A loop tyrosine, set among aliphatic and charged side chains, is the most distinctive residue of this site on Caenorhabditis elegans vitellogenin-1 (vit-1). The binder is an antibody Fv. All structures and changes in binding are computed, and none has been checked by measurement.

Target sequence: SVCKVQKNQIRTFDDVLYNTPLTTCYSLIAKDCSEEPTFAVLSKKTEKNSEEMIIKVIRGEQEIVAQLQNEEIRVKVDGKKILSEDYSAHQIERLGESDIVIELPEGEVRFDGYTIKTQLPSYSRKNQLCGLCGNNDDESTNEFYTSDNTETKDIEEFHRSYLLKNEECE

Starting design: VH: EVQLVQSGAEVKKPGSSVKVSCKASGGTFSTYAISWVRQAPGQGLEWMGVIIPIFGKANYAQKFQGRVTITADESTSTAYMELSSLRSEDTAVYYCARGPTWKTSFDYWGQGTLVTVSS VL: NFMLTQPHSVSESPGKTVTISCTRSSGSIASNFVQWYQQRPGSAPTTVIYEDYQRPSGVPDRFSGSIDSSSNSASLTISGLKTEDEADYYCQSYDSSNRYWVFGGGTKLTVL

The predicted pose of the binder on its target:
């Protein structure tokens, strides 16, 4: 299953398409919400009116942040900028000047500054995933569960429940 | 700007437990690492463990494994540290501290919470 | 596990310069970033140096950090000492092998 975030749209793991404009605050895109979490994927806009995003991936004991700067992907692992020759030591693959793949325990995240593709096995973490990408339960009907696990038909309520607001973003 | 405000001082009996809170304001809570560090009277700093709230899994120093529980409540921007089976040598000031990742610096510290364990 | 060893105390006169060492017992000091914290009596620690030599906003440029790979140590240097600099100072680094934050034993700085 693949979840795609691009151009203020999200196509969930269960192939549900909806509009949700990300903000300059981080939103939870996909997370292992089991009793033993293994990953989380977050994203925010670089600027209020931009389609360009910053991605944050928490993977085991590592935190990876990537963004496009001057048409080249910049990667930090645990706060330290790393060069492309060191990517493989951190289970990151460079596919082009602005295109990378970050390995997950049972999947991957591909990112180019404008598109986030999170790929997981369709059977992986079934009904134990949470975030804007949905729960990956193979049901394409009404997949909107808020962060407190409440079903909603309101896309804005759904999005707000995964938005990480603070005083430094909007 | 960023503040970490901890719960007040506590006096506890041996064998009991204590739960100290750390409320964050003025910055991102859910994606930052919240560590707990203690300082016995006249002693240095000792790291106890860490949590990243959105991730939800805590990591503990081996010395405290089994006695400490670190949790976070994203809705209130509050982290908690609970230490059980208290002994007199657990008398210390307990600090929470924030950092951008699991393995980097602490950029802000709470004011500290004195926990006194006495009979 | 590695240890970070600091002198127990140092003293120096106002206006002078002091250097506090932080020696790593095993593995390279350069393997992980070193932080320095200042703790005044009765107060919580505050960060004065992070990532080996970076200063947080509001920390004066008379505070500086350095790494010396040949002695396997980090140093905190405070120039133009002021009486307000009298405090305990702790270095800190991460032990990747044991997934543990290591603090130095602390150094009491006295400004005479």
């Amino acid at each position: 299953s693949v979840c795609k975030v691009q151009k203020n749209q999200i196509r969930t793991f269960d192939d549900v398409l909806y509009n949700t404009p990300l903000t300059t605050c981080y939103s939870l895109i996909a997370k292992d919400c089991s009793e033993e979490p293994t990953f989380a994927v977050l994203s925010k806009k670089t600027e209020k009116n931009s389609e360009e995003m910053i991605i944050k991936v928490i993977r085991g004991e590592q935190e990876i942040v990537a963004q496009l700067q001057n048409e080249e992907i910049r990667v930090k692992v645990d706060g330290k900028k790393i060069l492309s020759e060191d990517y493989s030591a951190h289970q990151i693959e460079r596919l082009g000047e602005s295109d990378i793949v970050i390995e997950l325990p049972e999947g991957e995240v591909r990112f180019d500054g404008y598109t986030i593709k999170t790929q997981l096995p369709s059977y992986s973490r079934k009904n134990q995933l949470c975030g804007l990408c949905g729960n990956n339960d193979d049901e394409s009907t009404n997949e909107f569960y808020t962060s407190d696990n409440t079903e909603t038909k309101d896309i804005e309520e759904f999005h707000r429940s995964y938005l990480l607001k603070n005083e430094e973003c909007e | 700007e960023v503040q970490l405000v901890q719960s007040g001082a506590e006096v506890k009996k041996p064998g009991s437990s204590v739960k100290v809170s750390c409320k964050a304001s003025g910055g991102t809570f859910s994606t930052y690492a919240i560590s707990w560090v203690r300082q016995a009277p006249g002693q240095g700093l000792e790291w106890m463990g860490v949590i990243i709230p959105i991730f939800g899994k805590a990591n503990y120093a081996q010395k405290f494994q089994g006695r400490v529980t670190i949790t976070a409540d994203e809705s209130t921007s509050t982290a908690y540290m609970e230490l059980s089976s208290l002994r007199s040598e657990d008398t210390a000031v307990y600090y929470c501290a924030r950092g951008p990742t699991w393995k980097t610096s602490f950029d802000y510290w709470g004011q500290g919470t004195l926990v006194t364990v006495s009979s | 596990n590695f240890m970070l060893t600091q002198p127990h105390s140092v003293s120096e006169s106002p206006g002078k310069t002091v250097t506090i060492s932080c020696t790593r017992s095993s593995g390279s000091i350069a393997s992980n970033f070193v932080q320095w914290y200042q703790q005044r009596p009765g107060s919580a620690p505050t960060t004065v140096i992070y990532e080996d030599y970076q200063r947080p906003s509001g920390v004066p440029d008379r505070f500086s950090g350095s790494i010396d790979s040949s002695s396997n140590s980090a140093s905190l240097t405070i120039s133009g000492l002021k009486t307000e600099d009298e405090a305990d100072y702790y270095c800190q680094s991460y032990d990747s092998s044991n997934r543990y934050w290591v603090f130095g034993g602390g150094t009491k700085l006295t400004v005479l």

Numbering is sequential along each chain and follows no antibody scheme. Binder residues are marked heavy or light; all others belong to the target.

## Variant 1

Heavy K57Y + light F33Y leaves predicted binding as poor as at the start. Neither design has a reliable pose, so these CDR-H2 and CDR-L1 tyrosines cannot be assigned contacts.

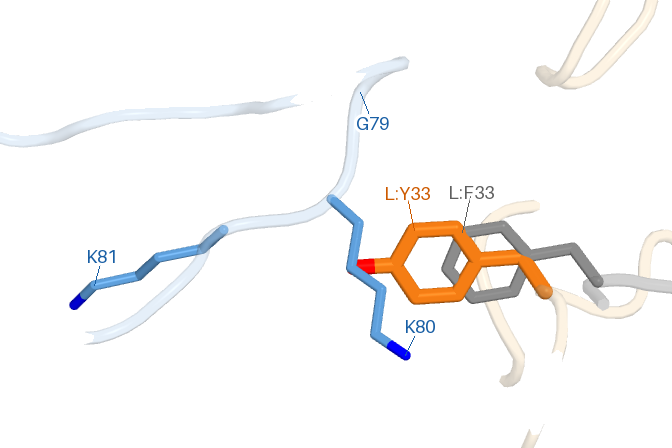
Light F33Y with target G79, K80 and K81; in close-ups the old side chain is gray, the new one orange and the target blue. Only one of the repeated predictions is pictured each time, with dashes for its possible hydrogen bonds; some don't hold up in repeat predictions, and the text doesn't count them.

## Variant 2

Heavy G26K + heavy W102L makes no predicted difference. With added charge in CDR-H1 and a smaller side chain in CDR-H3, placement remains uncertain.

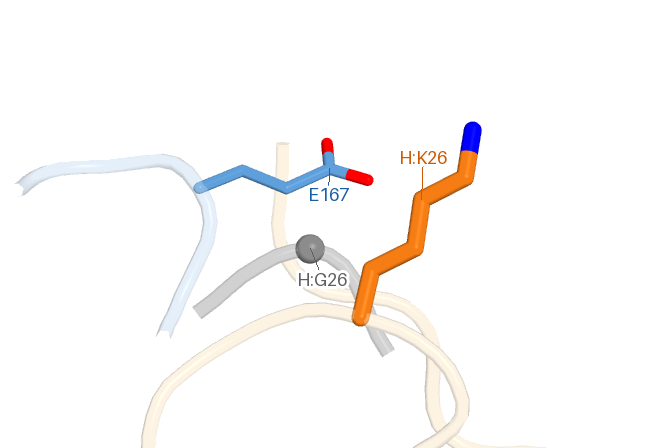
Heavy G26K with target E167.

## Variant 3

Heavy I52R + light F33Y fares no better in the calculation. There is still no dependable interface, and the start remains the working design.

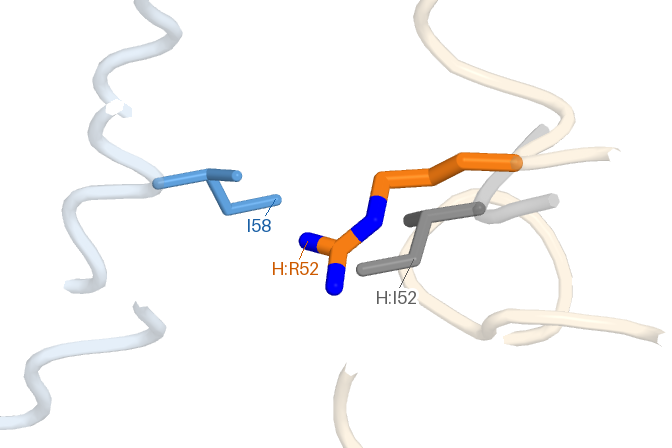
Heavy I52R with target I58.

## Variant 4

With heavy T28Y, predicted binding is stronger. A defined pose appears, in which the CDR-H1 tyrosine hydrogen-bonds to the backbone of T24 and Y26 and lies against Y26, L164 and N166. Its ring and distal hydroxyl probably bridge these target loops better than the short threonine can. This becomes the working design.

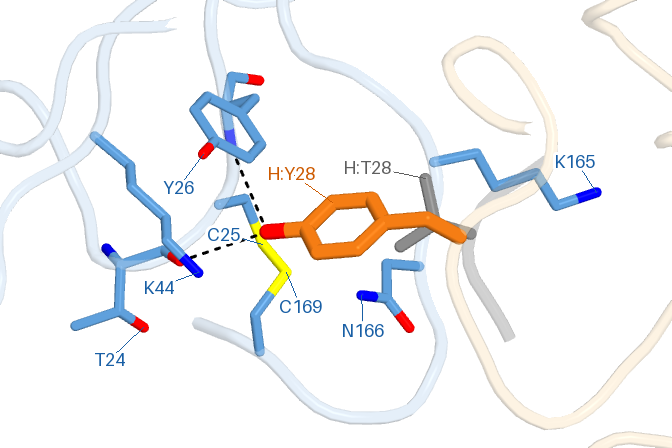
Heavy T28Y with target T24, Y26 and N166.

## Variant 5

Heavy Y28I + light R99H is predicted to bind more weakly. The pose becomes unreliable. Isoleucine cannot make the tyrosine's side-chain hydrogen bonds, and a mostly neutral histidine is unlikely to keep the CDR-L3 salt bridge to E61; either could contribute.

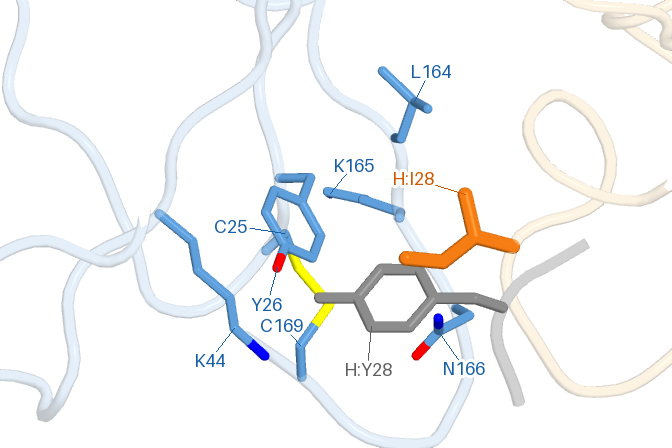
Heavy Y28I with target Y26, L164 and N166.

## Variant 6

Heavy K103R is predicted to be advantageous and is kept. The CDR-H3 lysine rests against E61, whereas arginine forms a salt bridge with D78. Its longer reach and broad guanidinium group plausibly suit this acidic patch.

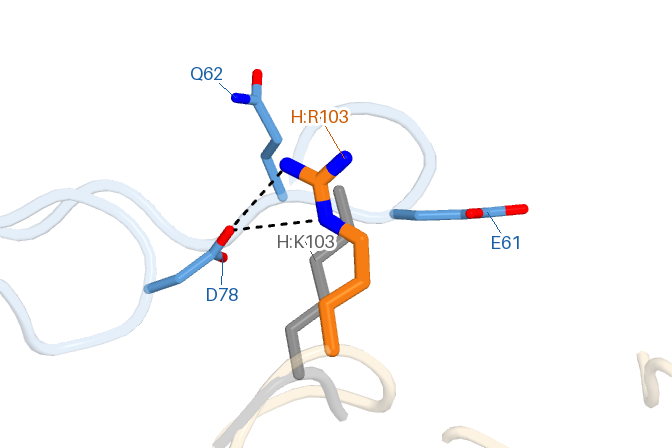
Heavy K103R with target E61, Q62 and D78.

## Variant 7

Heavy T31I + heavy P100E + heavy T101N + light R99H is disfavored by the calculation. In CDR-H1, heavy I31 adds contact with L164 but loses the hydrogen bond to K56. In CDR-H3, heavy N101 loses the hydrogen bond to D78, and heavy E100 finds no stable partner where proline grazed E63. Light H99 trades the E61 salt bridge for a hydrogen bond. Together, these polar losses may outweigh the new contacts.

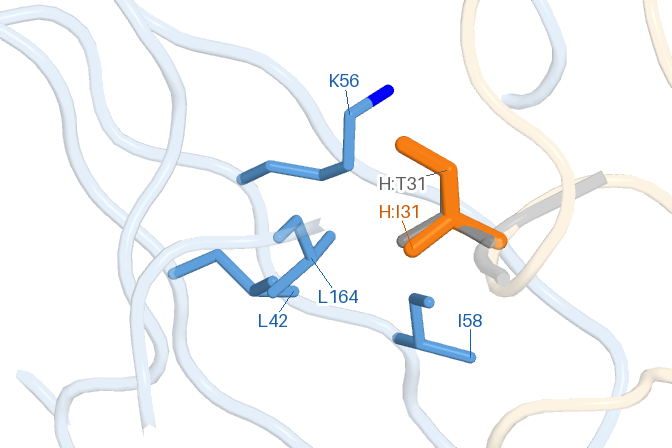
Heavy T31I with target L42, K56, I58 and L164.

## Variant 8

For heavy Y28I + heavy T31I + heavy T101N + light Q54E + light Y100G, predicted binding is far weaker. No credible pose remains. Neither light position had a persistent contact, so removal of heavy Y28 is a likely cause, although it is not isolated.

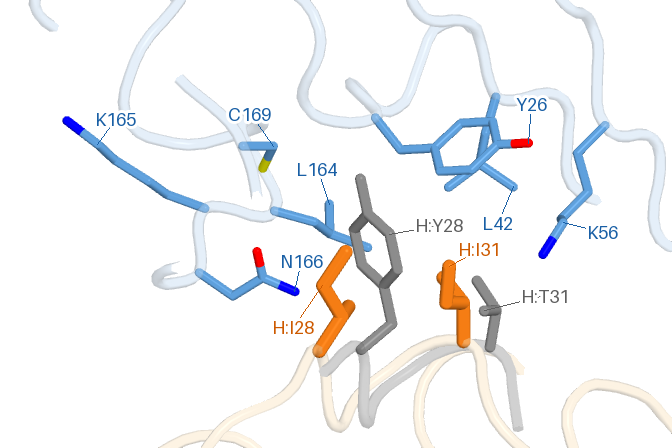
Heavy Y28I + heavy T31I with target Y26, K56, L164 and N166.

## Variant 9

Heavy I52R alone is predicted to be severely damaging. The CDR-H2 isoleucine has no lasting target contact, yet with arginine the antibody can no longer be placed reliably. The contacts do not explain this.

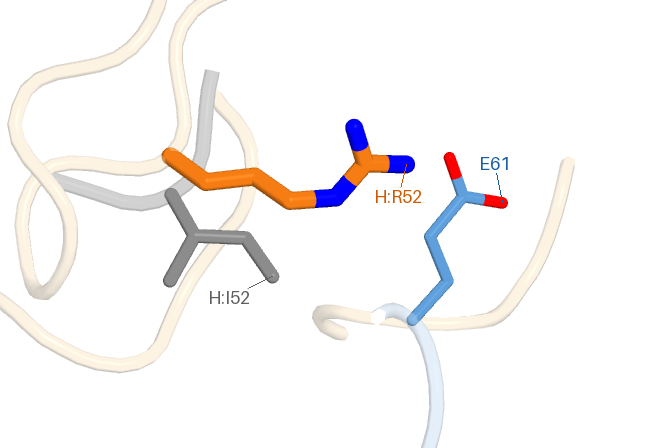
Heavy I52R with target E61.

## Variant 10

Heavy T31I + light F33Y + light R99H weakens predicted binding. Heavy I31 meets Y26 in place of L42, K56 and I58, and light H99 again gives up the E61 salt bridge. Light Y33 lies against K80, which phenylalanine only brushed, but this apparently does not compensate.

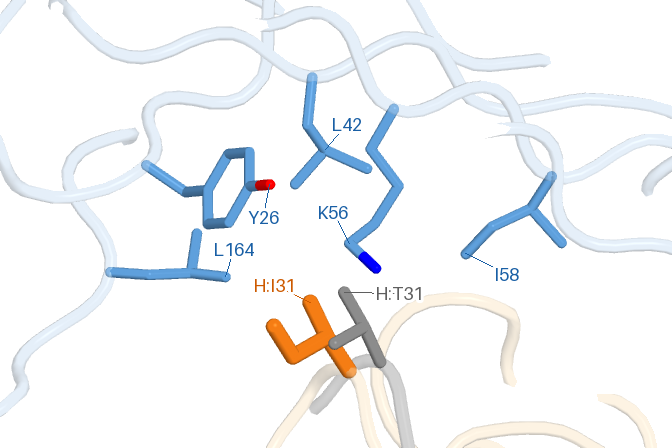
Heavy T31I with target Y26, L42, K56 and I58.

## Variant 11

The calculation disfavors heavy Y28T + heavy I52R + heavy T101N + heavy W102Y. Heavy Y102 bonds to the backbone of R59 and E61 through E63, where tryptophan engaged only E61, and heavy R52 reaches I58 and E61. However, heavy T28 loses N166 and the Y26 backbone bond, and heavy N101 loses the D78 bond. The new hydrogen bonds seem not to make up for those removed.

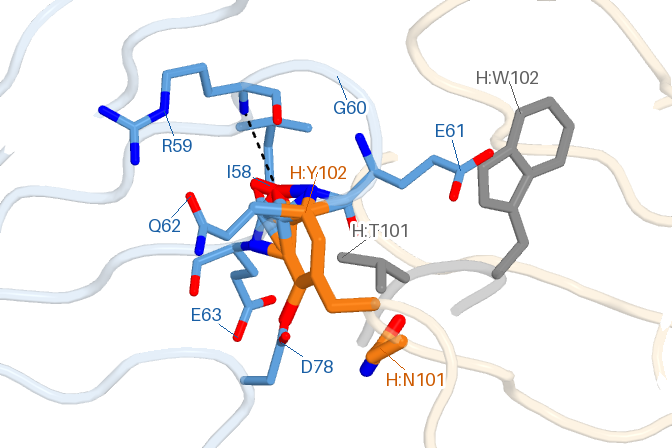
Heavy W102Y + heavy T101N with target R59, E61, E63 and D78, the old binder overlaid on the new pose.

## Variant 12

Heavy T31I + heavy I52R + heavy G99S + heavy T101N + light F33Y is predicted to bind more tightly and becomes the working design. Heavy R52 gains contact with I58, light Y33 settles against K80, and heavy N101 bonds to the D78 backbone. Heavy I31 loses L42 and the K56 hydrogen bond, while heavy S99, like the glycine, has no stable target contact.

No substitution can be credited alone. Only heavy G99S is new, and it might shape CDR-H3 to accommodate the others. The contrast with variant 9 suggests that heavy R52 depends on its context.

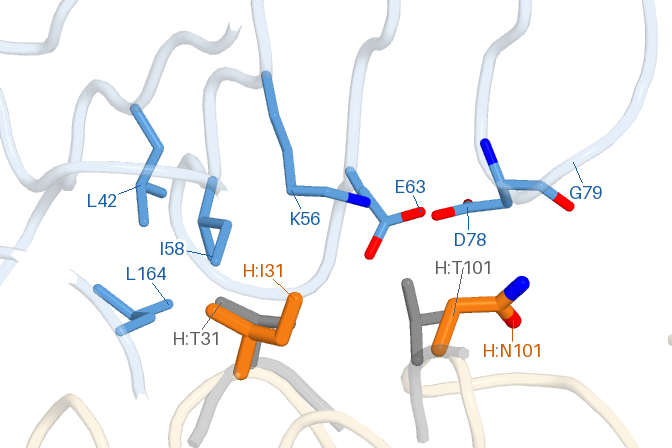
Heavy T31I + heavy T101N with target K56, I58, E63 and D78.

## Variant 13

Heavy Y28R + heavy R52L + heavy N101R is predicted to bind far more weakly. The replaced residues engaged the Y26 loop, I58 and D78, and no trustworthy pose survives. Disturbing these separate regions together may be more than the interface can absorb.

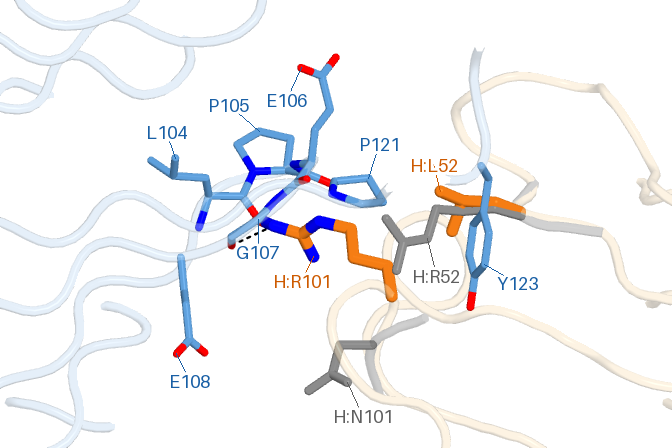
Heavy N101R + heavy R52L with target L104, E106, E108 and Y123, the old binder overlaid on the new pose.

## Variant 14

Heavy Y28T + heavy W102Y is strongly disfavored by the calculation. Placement is again uncertain. The tryptophan had hydrogen-bonded to E61, but variant 4 points to loss of the tyrosine beside Y26 as the likelier cause.

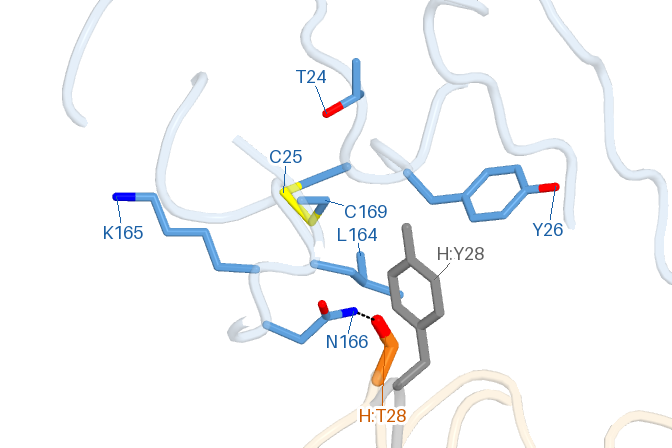
Heavy Y28T with target Y26, L164 and N166.

## Variant 15

With heavy I31T + heavy W102Y, predicted binding is stronger, and both substitutions are carried forward. Heavy T31 keeps I58 but not K56, and heavy Y102 rests on E61 without the tryptophan's hydrogen bond. The benefit may be indirect: heavy N101 shifts its bond from the backbone of D78 to the side chain, and light Y94 comes against E61.

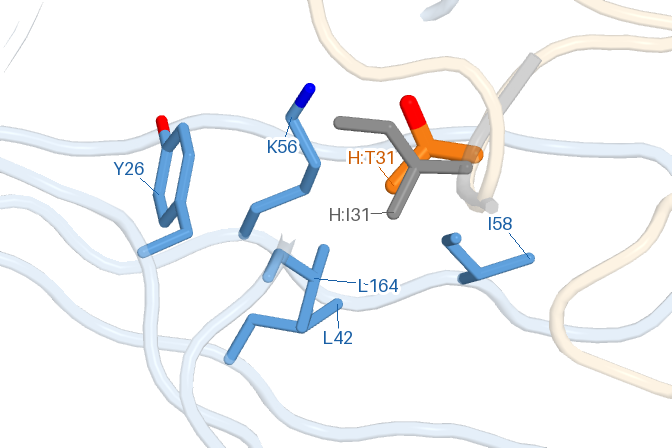
Heavy I31T with target L42, K56 and I58.

## Variant 16

Heavy S105P + light Q54E is predicted to be damaging. Neither position holds a target contact before or after, yet heavy K57 loses its salt bridge to E36 and light Y94 its packing against E61. Heavy N101 gains contacts with E61 and Q62, so proline may be reshaping CDR-H3, although the added CDR-L2 charge could also matter.

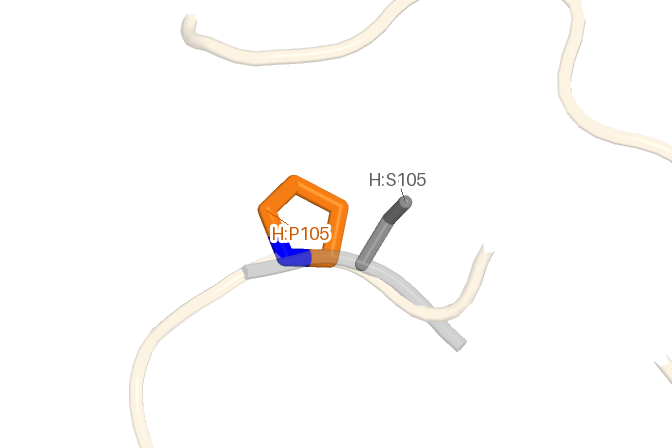
Heavy S105P, with no target residue close enough to draw.

## Final design and target preferences

Variant 15 is the best design overall, carrying heavy T28Y + heavy I52R + heavy G99S + heavy T101N + heavy W102Y + heavy K103R + light F33Y. Its predicted binding is far stronger than at the start, and its interface is modelled with moderate confidence.

Final design: VH: EVQLVQSGAEVKKPGSSVKVSCKASGGYFSTYAISWVRQAPGQGLEWMGVIRPIFGKANYAQKFQGRVTITADESTSTAYMELSSLRSEDTAVYYCARSPNYRTSFDYWGQGTLVTVSS VL: NFMLTQPHSVSESPGKTVTISCTRSSGSIASNYVQWYQQRPGSAPTTVIYEDYQRPSGVPDRFSGSIDSSSNSASLTISGLKTEDEADYYCQSYDSSNRYWVFGGGTKLTVL

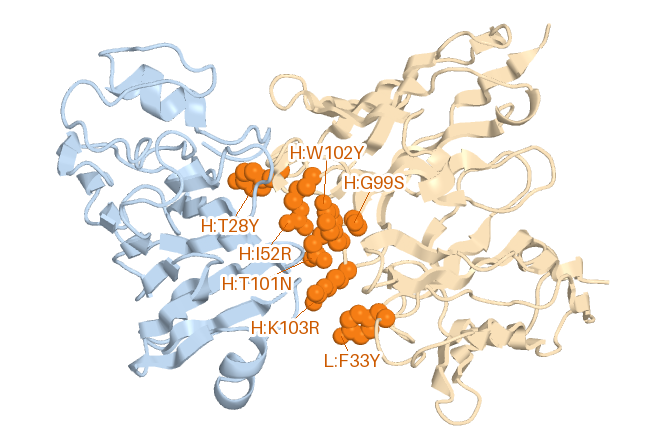
The final complex, with the target pale blue, the binder pale orange and side chains that differ from the start as orange spheres.

The predictions most clearly favor tyrosine at heavy 28, with its ring against Y26, L164 and N166 and a hydrogen bond to the Y26 backbone. Hydrophobic heavy I54 and heavy F55, neither varied here, cover L42, F39 and A40 on the target strands, while heavy T31 and heavy R52 meet I58.

Around the charged residues, the favored design offers complementary polar groups. Heavy N101 bonds to D78, light R99 and light Y94 to E61, heavy K57 to E36, and light E51 to K80. Tyrosines at heavy 102 and light 33 lie against E61 and K80, respectively. Arginine is favored over lysine at heavy 103, although its D78 salt bridge is not evident in the final model.

The predictions argue against replacing heavy Y28, putting histidine at light 99, or combining heavy S105P + light Q54E, though this evidence comes from grouped substitutions. They also disfavor heavy I52R on its own, and additional contacts alone do not ensure tighter predicted binding.